Designing a minibinder against a Burkholderia DUF86 domain-containing protein

The target was a DUF86 domain-containing protein from Burkholderia.

Target sequence: MVVAKSRQELCAFIADSIHMIVHGHIQGYDFSSFKVDPRAQDAVIYRLAVIGETANLLLKTYPVEIGRVEGLKRLLLLSNGMRNILIHQHWNISLRIVRETVVRDLHHLASHIDKLEASNR

Starting binder sequence: MTEEELTEYKSHNRILILIYDNQGEEAARKAVDEITADMSPEDRAEFKAIFEEELRKYKELKAQ

Structure prediction before any mutation:
Amino acid sequence: MVVAKSRQELCAFIADSIHMIVHGHIQGYDFSSFKVDPRAQDAVIYRLAVIGETANLLLKTYPVEIGRVEGLKRLLLLSNGMRNILIHQHWNISLRIVRETVVRDLHHLASHIDKLEASNR
Amino acid sequence: MTEEELTEYKSHNRILILIYDNQGEEAARKAVDEITADMSPEDRAEFKAIFEEELRKYKELKAQ
Repeated sequence: MVVAKSRQELCAFIADSIHMIVHGHIQGYDFSSFKVDPRAQDAVIYRLAVIGETANLLLKTYPVEIGRVEGLKRLLLLSNGMRNILIHQHWNISLRIVRETVVRDLHHLASHIDKLEASNR
Repeated sequence: MTEEELTEYKSHNRILILIYDNQGEEAARKAVDEITADMSPEDRAEFKAIFEEELRKYKELKAQ
């Protein structure tokens, strides 16, 4: 029997993955240190790709619930778009944009996921 | 538009610029169309205007 992941499980996985990146993998790195640390790069890129895959599953499985949170669909679509770049063209990826996405942008996704989880409608 | 909304739109554009840089301008514009599909016409026009300006800046920076 195949058991579909619940909305709550998918949301928790994204939130946990953002936490791992922001408070673990990127913690203490500026761009110059990130650029020369392939271990940190791989950890961040992998987790971003996992976020994007999970975002796609959330879009496919819970489209009505996602539509109730303004802006969430856009963030999930962008997260999946980023995943597609990361897994297909990793040698051409701007590490500066990757780090800036993590440092400056992931909180938007986390905030919208929190709003979805707060909603019991 | 609020400062928070502008900040969020600018953050969306970082990923759209990444799409442009890796998959080309047509791919980036298709992504813009997809993510703005549910916006009001006014909001969509505003988002697109911001995207075009950020793309223009990126192209200038890249050319230097």

All structures and binding outcomes here were computed, not measured.

The first step was R14I. Computationally, this binder bound comparably to the starting design. On the binder's first helix, Arg14 had formed a salt bridge with the target's Asp105 while lying against the like-charged Arg104. Ile14 instead touched the target's Ile97, and the binder docked differently. Losing an attraction and a repulsion together may have evened out. The change was not kept.

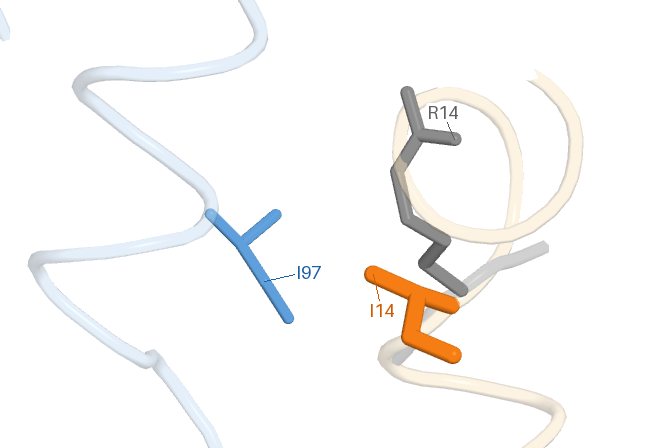
R14I near the target's Ile97, with the old binder laid onto the new pose, the old side chain gray, the new one orange and target residues blue. The close-ups each come from a single predicted structure, whose polar contacts are dashed; only those that persist from model to model count as bonds in the text.

Next came Q64R, whose predicted affinity stayed about level with the start. Position 64 ends the binder chain, and neither glutamine nor arginine there held a steady contact with the target. Gln64 stayed.

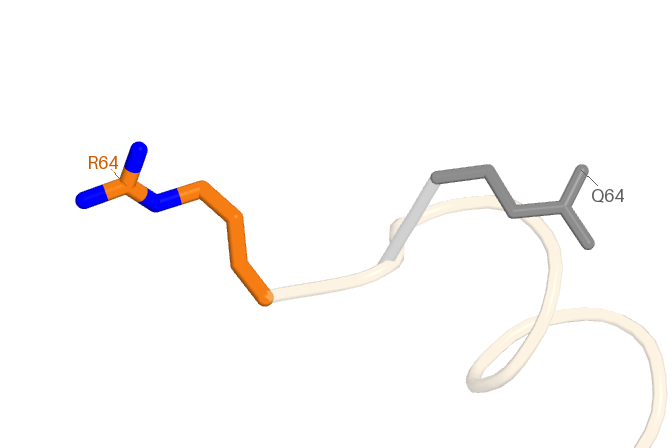
Q64R, with the old binder laid onto the new pose and no target residue close enough to draw.

Upon S11K, the modelled complex formed less readily. Ser11, on the first helix, had rested against the target's Asp105. Lysine might seem a natural partner for aspartate, but the variant could not be placed reliably on the target. Perhaps the long, positive side chain lacked room or came too near the target's Arg104. Serine was retained.

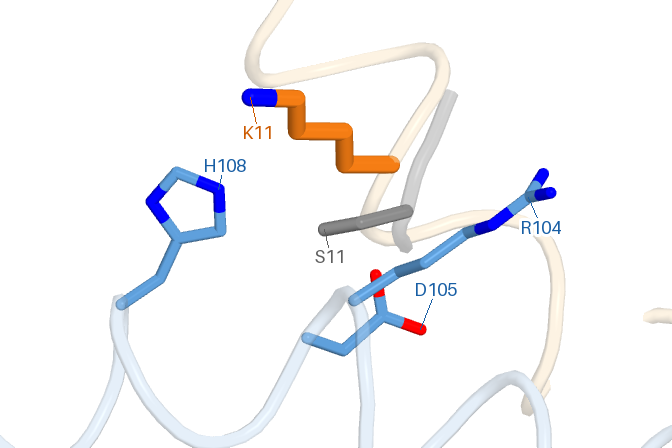
S11K with the target's Arg104, Asp105 and His108.

Due to L16A/D38F, the predicted interaction was undermined. The binder's Leu16 had leaned on the target's Leu78, and Asp38, in a binder loop, had formed a salt bridge with the target's Lys73. Alanine has little reach and phenylalanine has no charge, so either change could have been costly. No dependable binding arrangement emerged, and both were dropped.

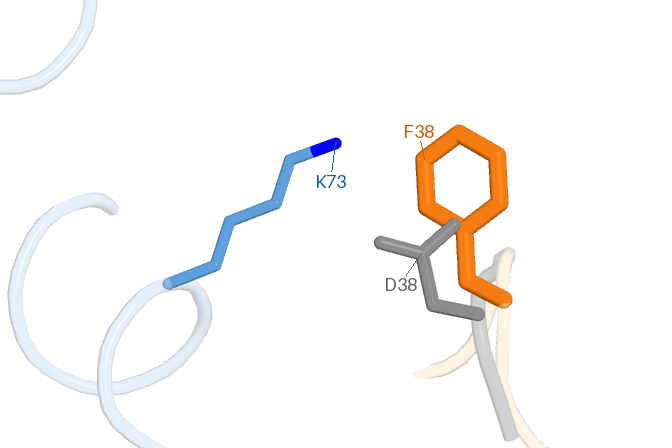
D38F near the target's Lys73, with the variant laid onto the earlier design's pose.

L16F alone was predicted to be weaker than the start. The binder's position on the target again became uncertain. Phenylalanine is hydrophobic like leucine, but its broad, rigid ring may have fitted poorly beside the target's Leu78. Leu16 remained.

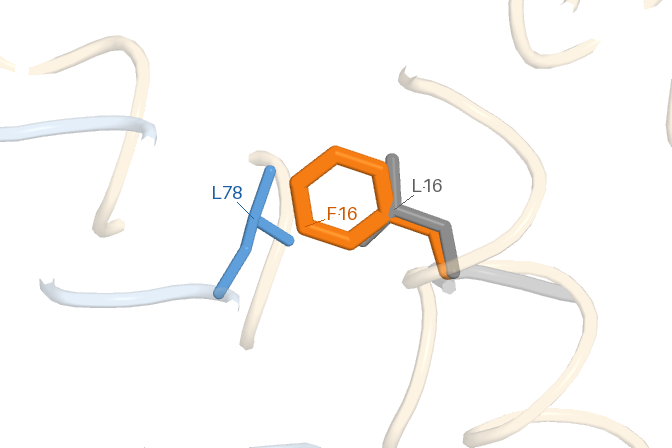
L16F near the target's Leu78, with the variant laid onto the earlier design's pose.

When introduced into the binder's second helix, E34F/I35Q impaired predicted binding. Glu34 had touched the target's Leu77, while Ile35 had nestled against Arg74, Leu77 and Leu78. A polar glutamine could be a poor match for those leucines, but with paired changes and no trustworthy pose, the cause stayed open. The starting binder remained the best design so far.

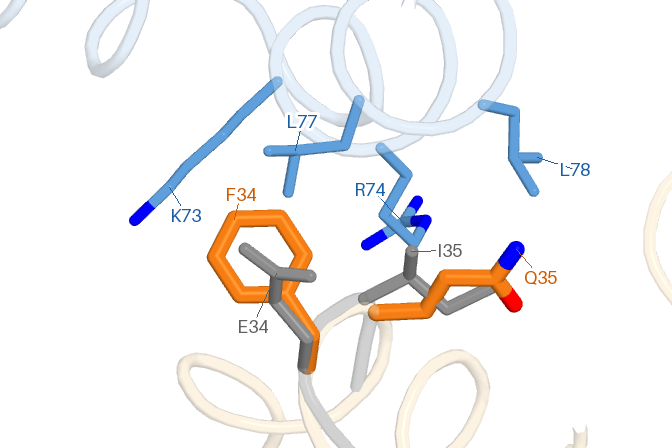
E34F/I35Q near the target's Lys73, Arg74, Leu77 and Leu78, with the variant laid onto the earlier design's pose.

The binder carrying A31M was computed to bind far more favorably than the start. Ala31, also on the second helix, had made no lasting contact, whereas Met31 reached the target's Leu77 and Leu78. Its flexible, nonpolar side chain probably covered greasy surface that alanine had left open. The binder's His12 also gained a hydrogen bond to the target's Arg74. A31M was carried forward.

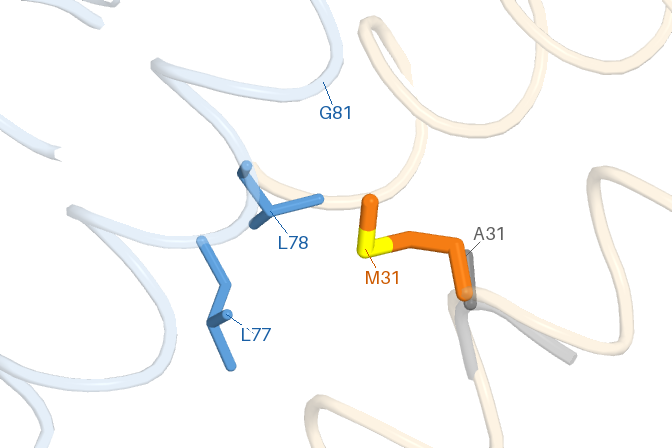
A31M with the target's Leu77, Leu78 and Gly81.

With L18F added, predicted affinity rose above that of the best design so far. On the first helix, Leu18 had met the target's Met82, Ile85, Ile93 and Ile97. Phe18 kept these neighbors and extended to Leu86 and Val98, suggesting that the ring filled this hydrophobic pocket more completely. The change was kept.

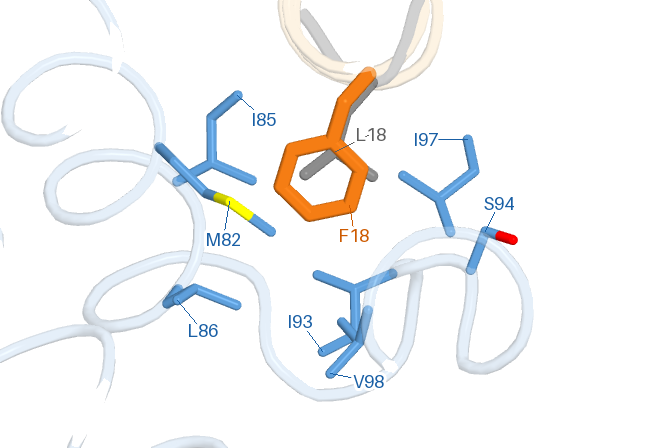
L18F with the target's Met82, Ile85, Leu86, Ile93, Ser94, Ile97 and Val98.

L16F was then tried in this new background, and the modelled complex formed far less readily. Phe16 still touched the target's Leu78, but the binder shifted. Its Ser11 lost a hydrogen bond to Asp105, its Ile15 moved from Leu78 to Ile85, and its Phe18 left Met82. New contacts, including a hydrogen bond from binder Glu34 to target Gln89, apparently did not compensate. The ring seemed to preserve the local contact at the expense of the wider fit, and Leu16 stayed.

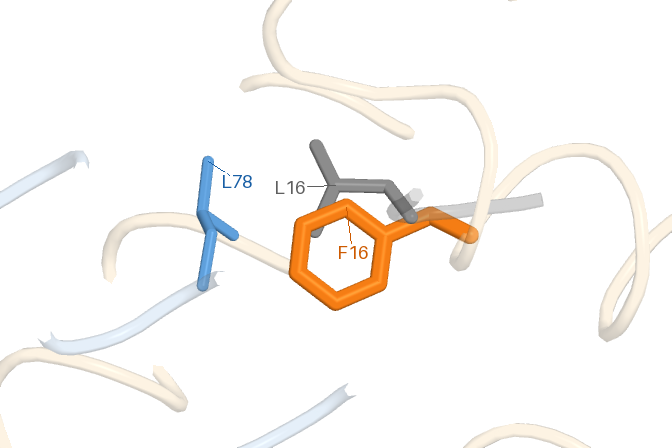
L16F with the target's Leu78.

Due to R14N/F18V, the computed interaction was severely weakened. The binder adopted another pose, in which Asn14 had none of arginine's contacts with the target's Glu100, Arg104 and Asp105, and Val18 touched only Ile97. Since replacing Arg14 had been tolerated once, an underfilled pocket at position 18 was the likelier cause, though this step could not separate them. Neither change was kept.

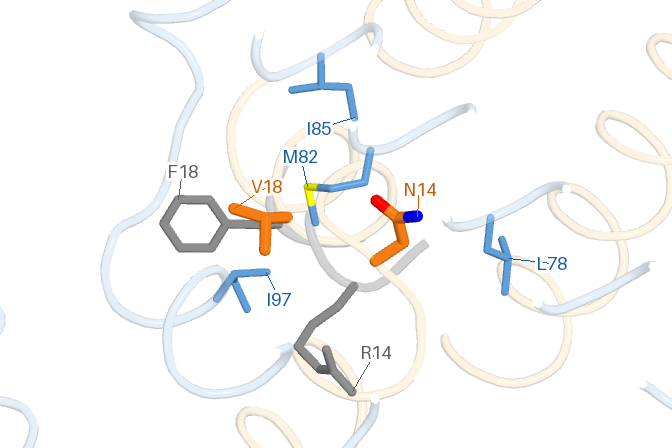
R14N/F18V with the target's Leu78, Met82, Ile85 and Ile97, the old binder laid onto the new pose.

F18Y, set against the best design so far, was far weaker in the prediction. Tyrosine adds only a hydroxyl to phenylalanine, yet the binder docked differently and residue 18 lost all steady contact with the target. Burying a hydroxyl without a hydrogen-bond partner is costly, which plausibly kept the ring out of the nonpolar pocket. Phe18 remained.

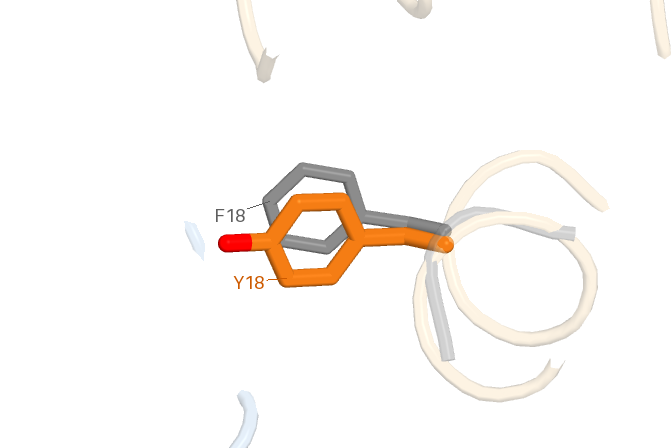
F18Y, with the old binder laid onto the new pose and no target residue close enough to draw.

Introducing Y9W/H12D into the first helix improved predicted binding. Trp9, like Tyr9, only grazed the target's Arg74. His12 had hydrogen-bonded to that arginine and touched Leu75 and Leu78; Asp12 formed a salt bridge with it and kept the Leu78 contact. The binder's Glu8 also paired with Arg74, and Glu34 settled against Leu77, while Met39 lost touch with Arg74. Surrounding the positive arginine with acids was a plausible source of the gain, although neither change was tested alone. Both were carried forward.

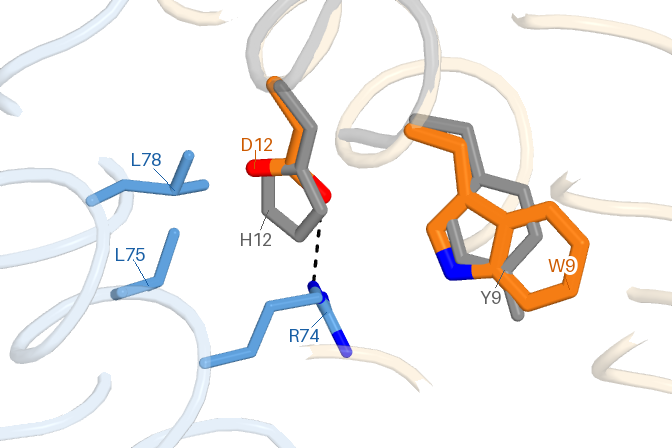
Y9W/H12D with the target's Arg74, Leu75 and Leu78.

The binder carrying R14Y/L16Y was computed to bind much less favorably than the best design so far. In a different pose, Tyr14 hydrogen-bonded to the backbone of the target's Glu100 and Thr101 but lacked the salt bridge to Asp105. Tyr16 lay against Ile85 instead of Leu78. This echoed the earlier trouble with a ring at position 16, though the change at 14 may have contributed. The pair was discarded.

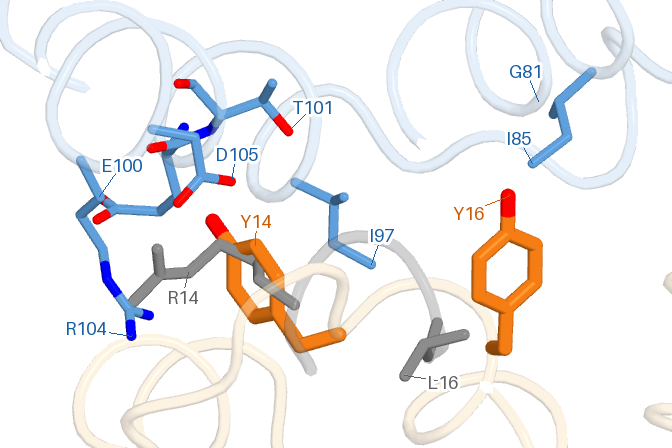
R14Y/L16Y with the target's Gly81, Ile85, Ile97, Glu100, Thr101, Arg104 and Asp105.

The N13A/E34K variant's predicted affinity rose above that of the best design so far. Binder position 13 had no steady target contact before or after, and Lys34 touched the target's Leu77 as glutamate had. Elsewhere, the binder's Arg14 and third-helix Tyr58 gained contact with Ile97, while its Ile15 lost Met82. Alanine might have steadied the first helix, but the contacts did not clearly explain the gain. Both changes were kept.

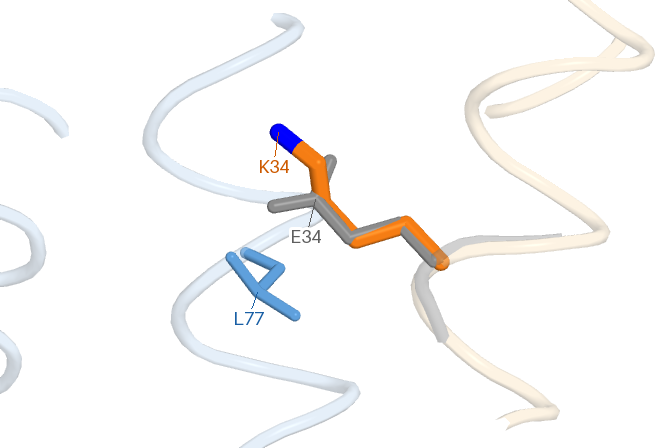
E34K with the target's Leu77.

Upon M31R, the modelled complex formed far less readily. Arg31 made a hydrogen bond to the backbone of the target's Leu77 but gave up methionine's packing against Leu77 and Leu78. As with alanine, those leucines lacked a nonpolar partner at this position, so length alone was apparently not enough. Met31 stayed.

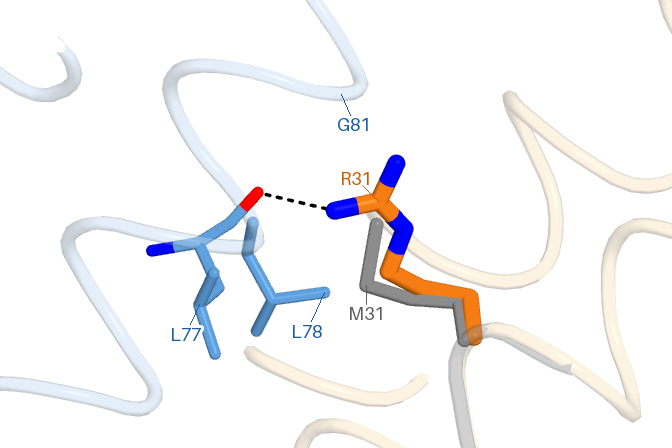
M31R with the target's Leu77, Leu78 and Gly81.

Due to I35V, the predicted interaction was essentially undisturbed. The smaller Val35 still met the target's Arg74, Leu77 and Leu78. The binder's Phe47 gained contact with Arg74 while its Met31 slipped off both leucines, perhaps an even trade. With no clear advantage for valine, Ile35 was retained.

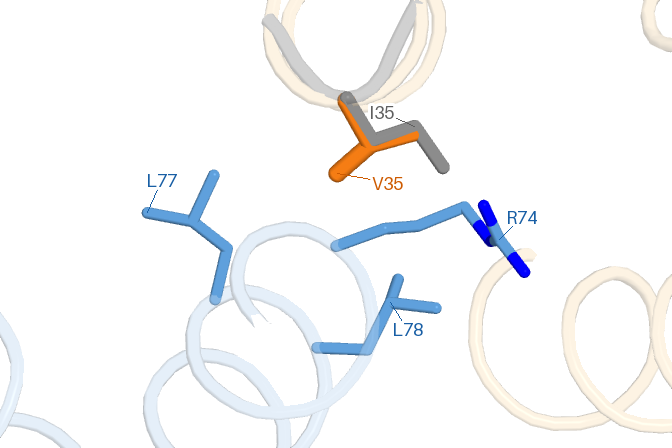
I35V with the target's Arg74, Leu77 and Leu78.

The best design overall carried Y9W/H12D/N13A/L18F/A31M/E34K. It had a confidently modelled interface and was predicted to bind far better than the start.

Final binder sequence: MTEEELTEWKSDARILIFIYDNQGEEAARKMVDKITADMSPEDRAEFKAIFEEELRKYKELKAQ

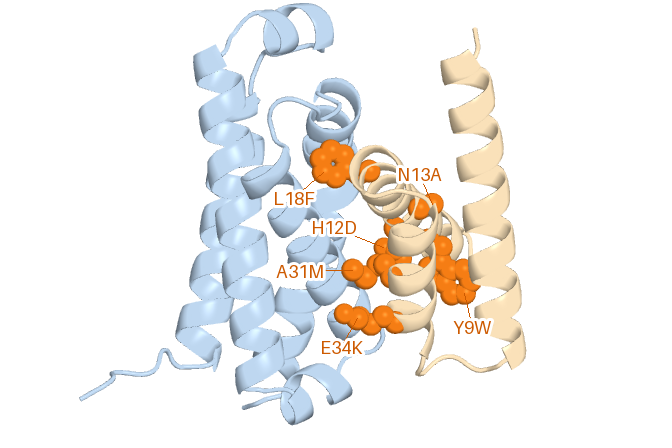
The whole final complex, with the target pale blue, the binder pale orange and side chains that differ from the start as orange spheres.

For this target, the predictions favor well-fitted nonpolar side chains at two sites. The pocket formed by the target's Met82, Ile85, Leu86, Ile93, Ile97 and Val98 preferred phenylalanine at binder position 18, with Ile19 alongside on Ile85. The target's Leu77 and Leu78 patch suited methionine at binder position 31, isoleucine or valine at 35, and leucine at 16, supported by Ile15.

Around these sites, the favored design placed acidic binder residues at 8 and 12 against the target's Arg74 and at 38 against Lys73, although those pairings were never tested singly. It also kept a small serine at 11 and an arginine at 14 beside the target's Asp105, with isoleucine tolerated at 14. The predictions argue against aromatic rings at binder position 16, lysine at 11, arginine at 31, and tyrosine or probably valine at 18.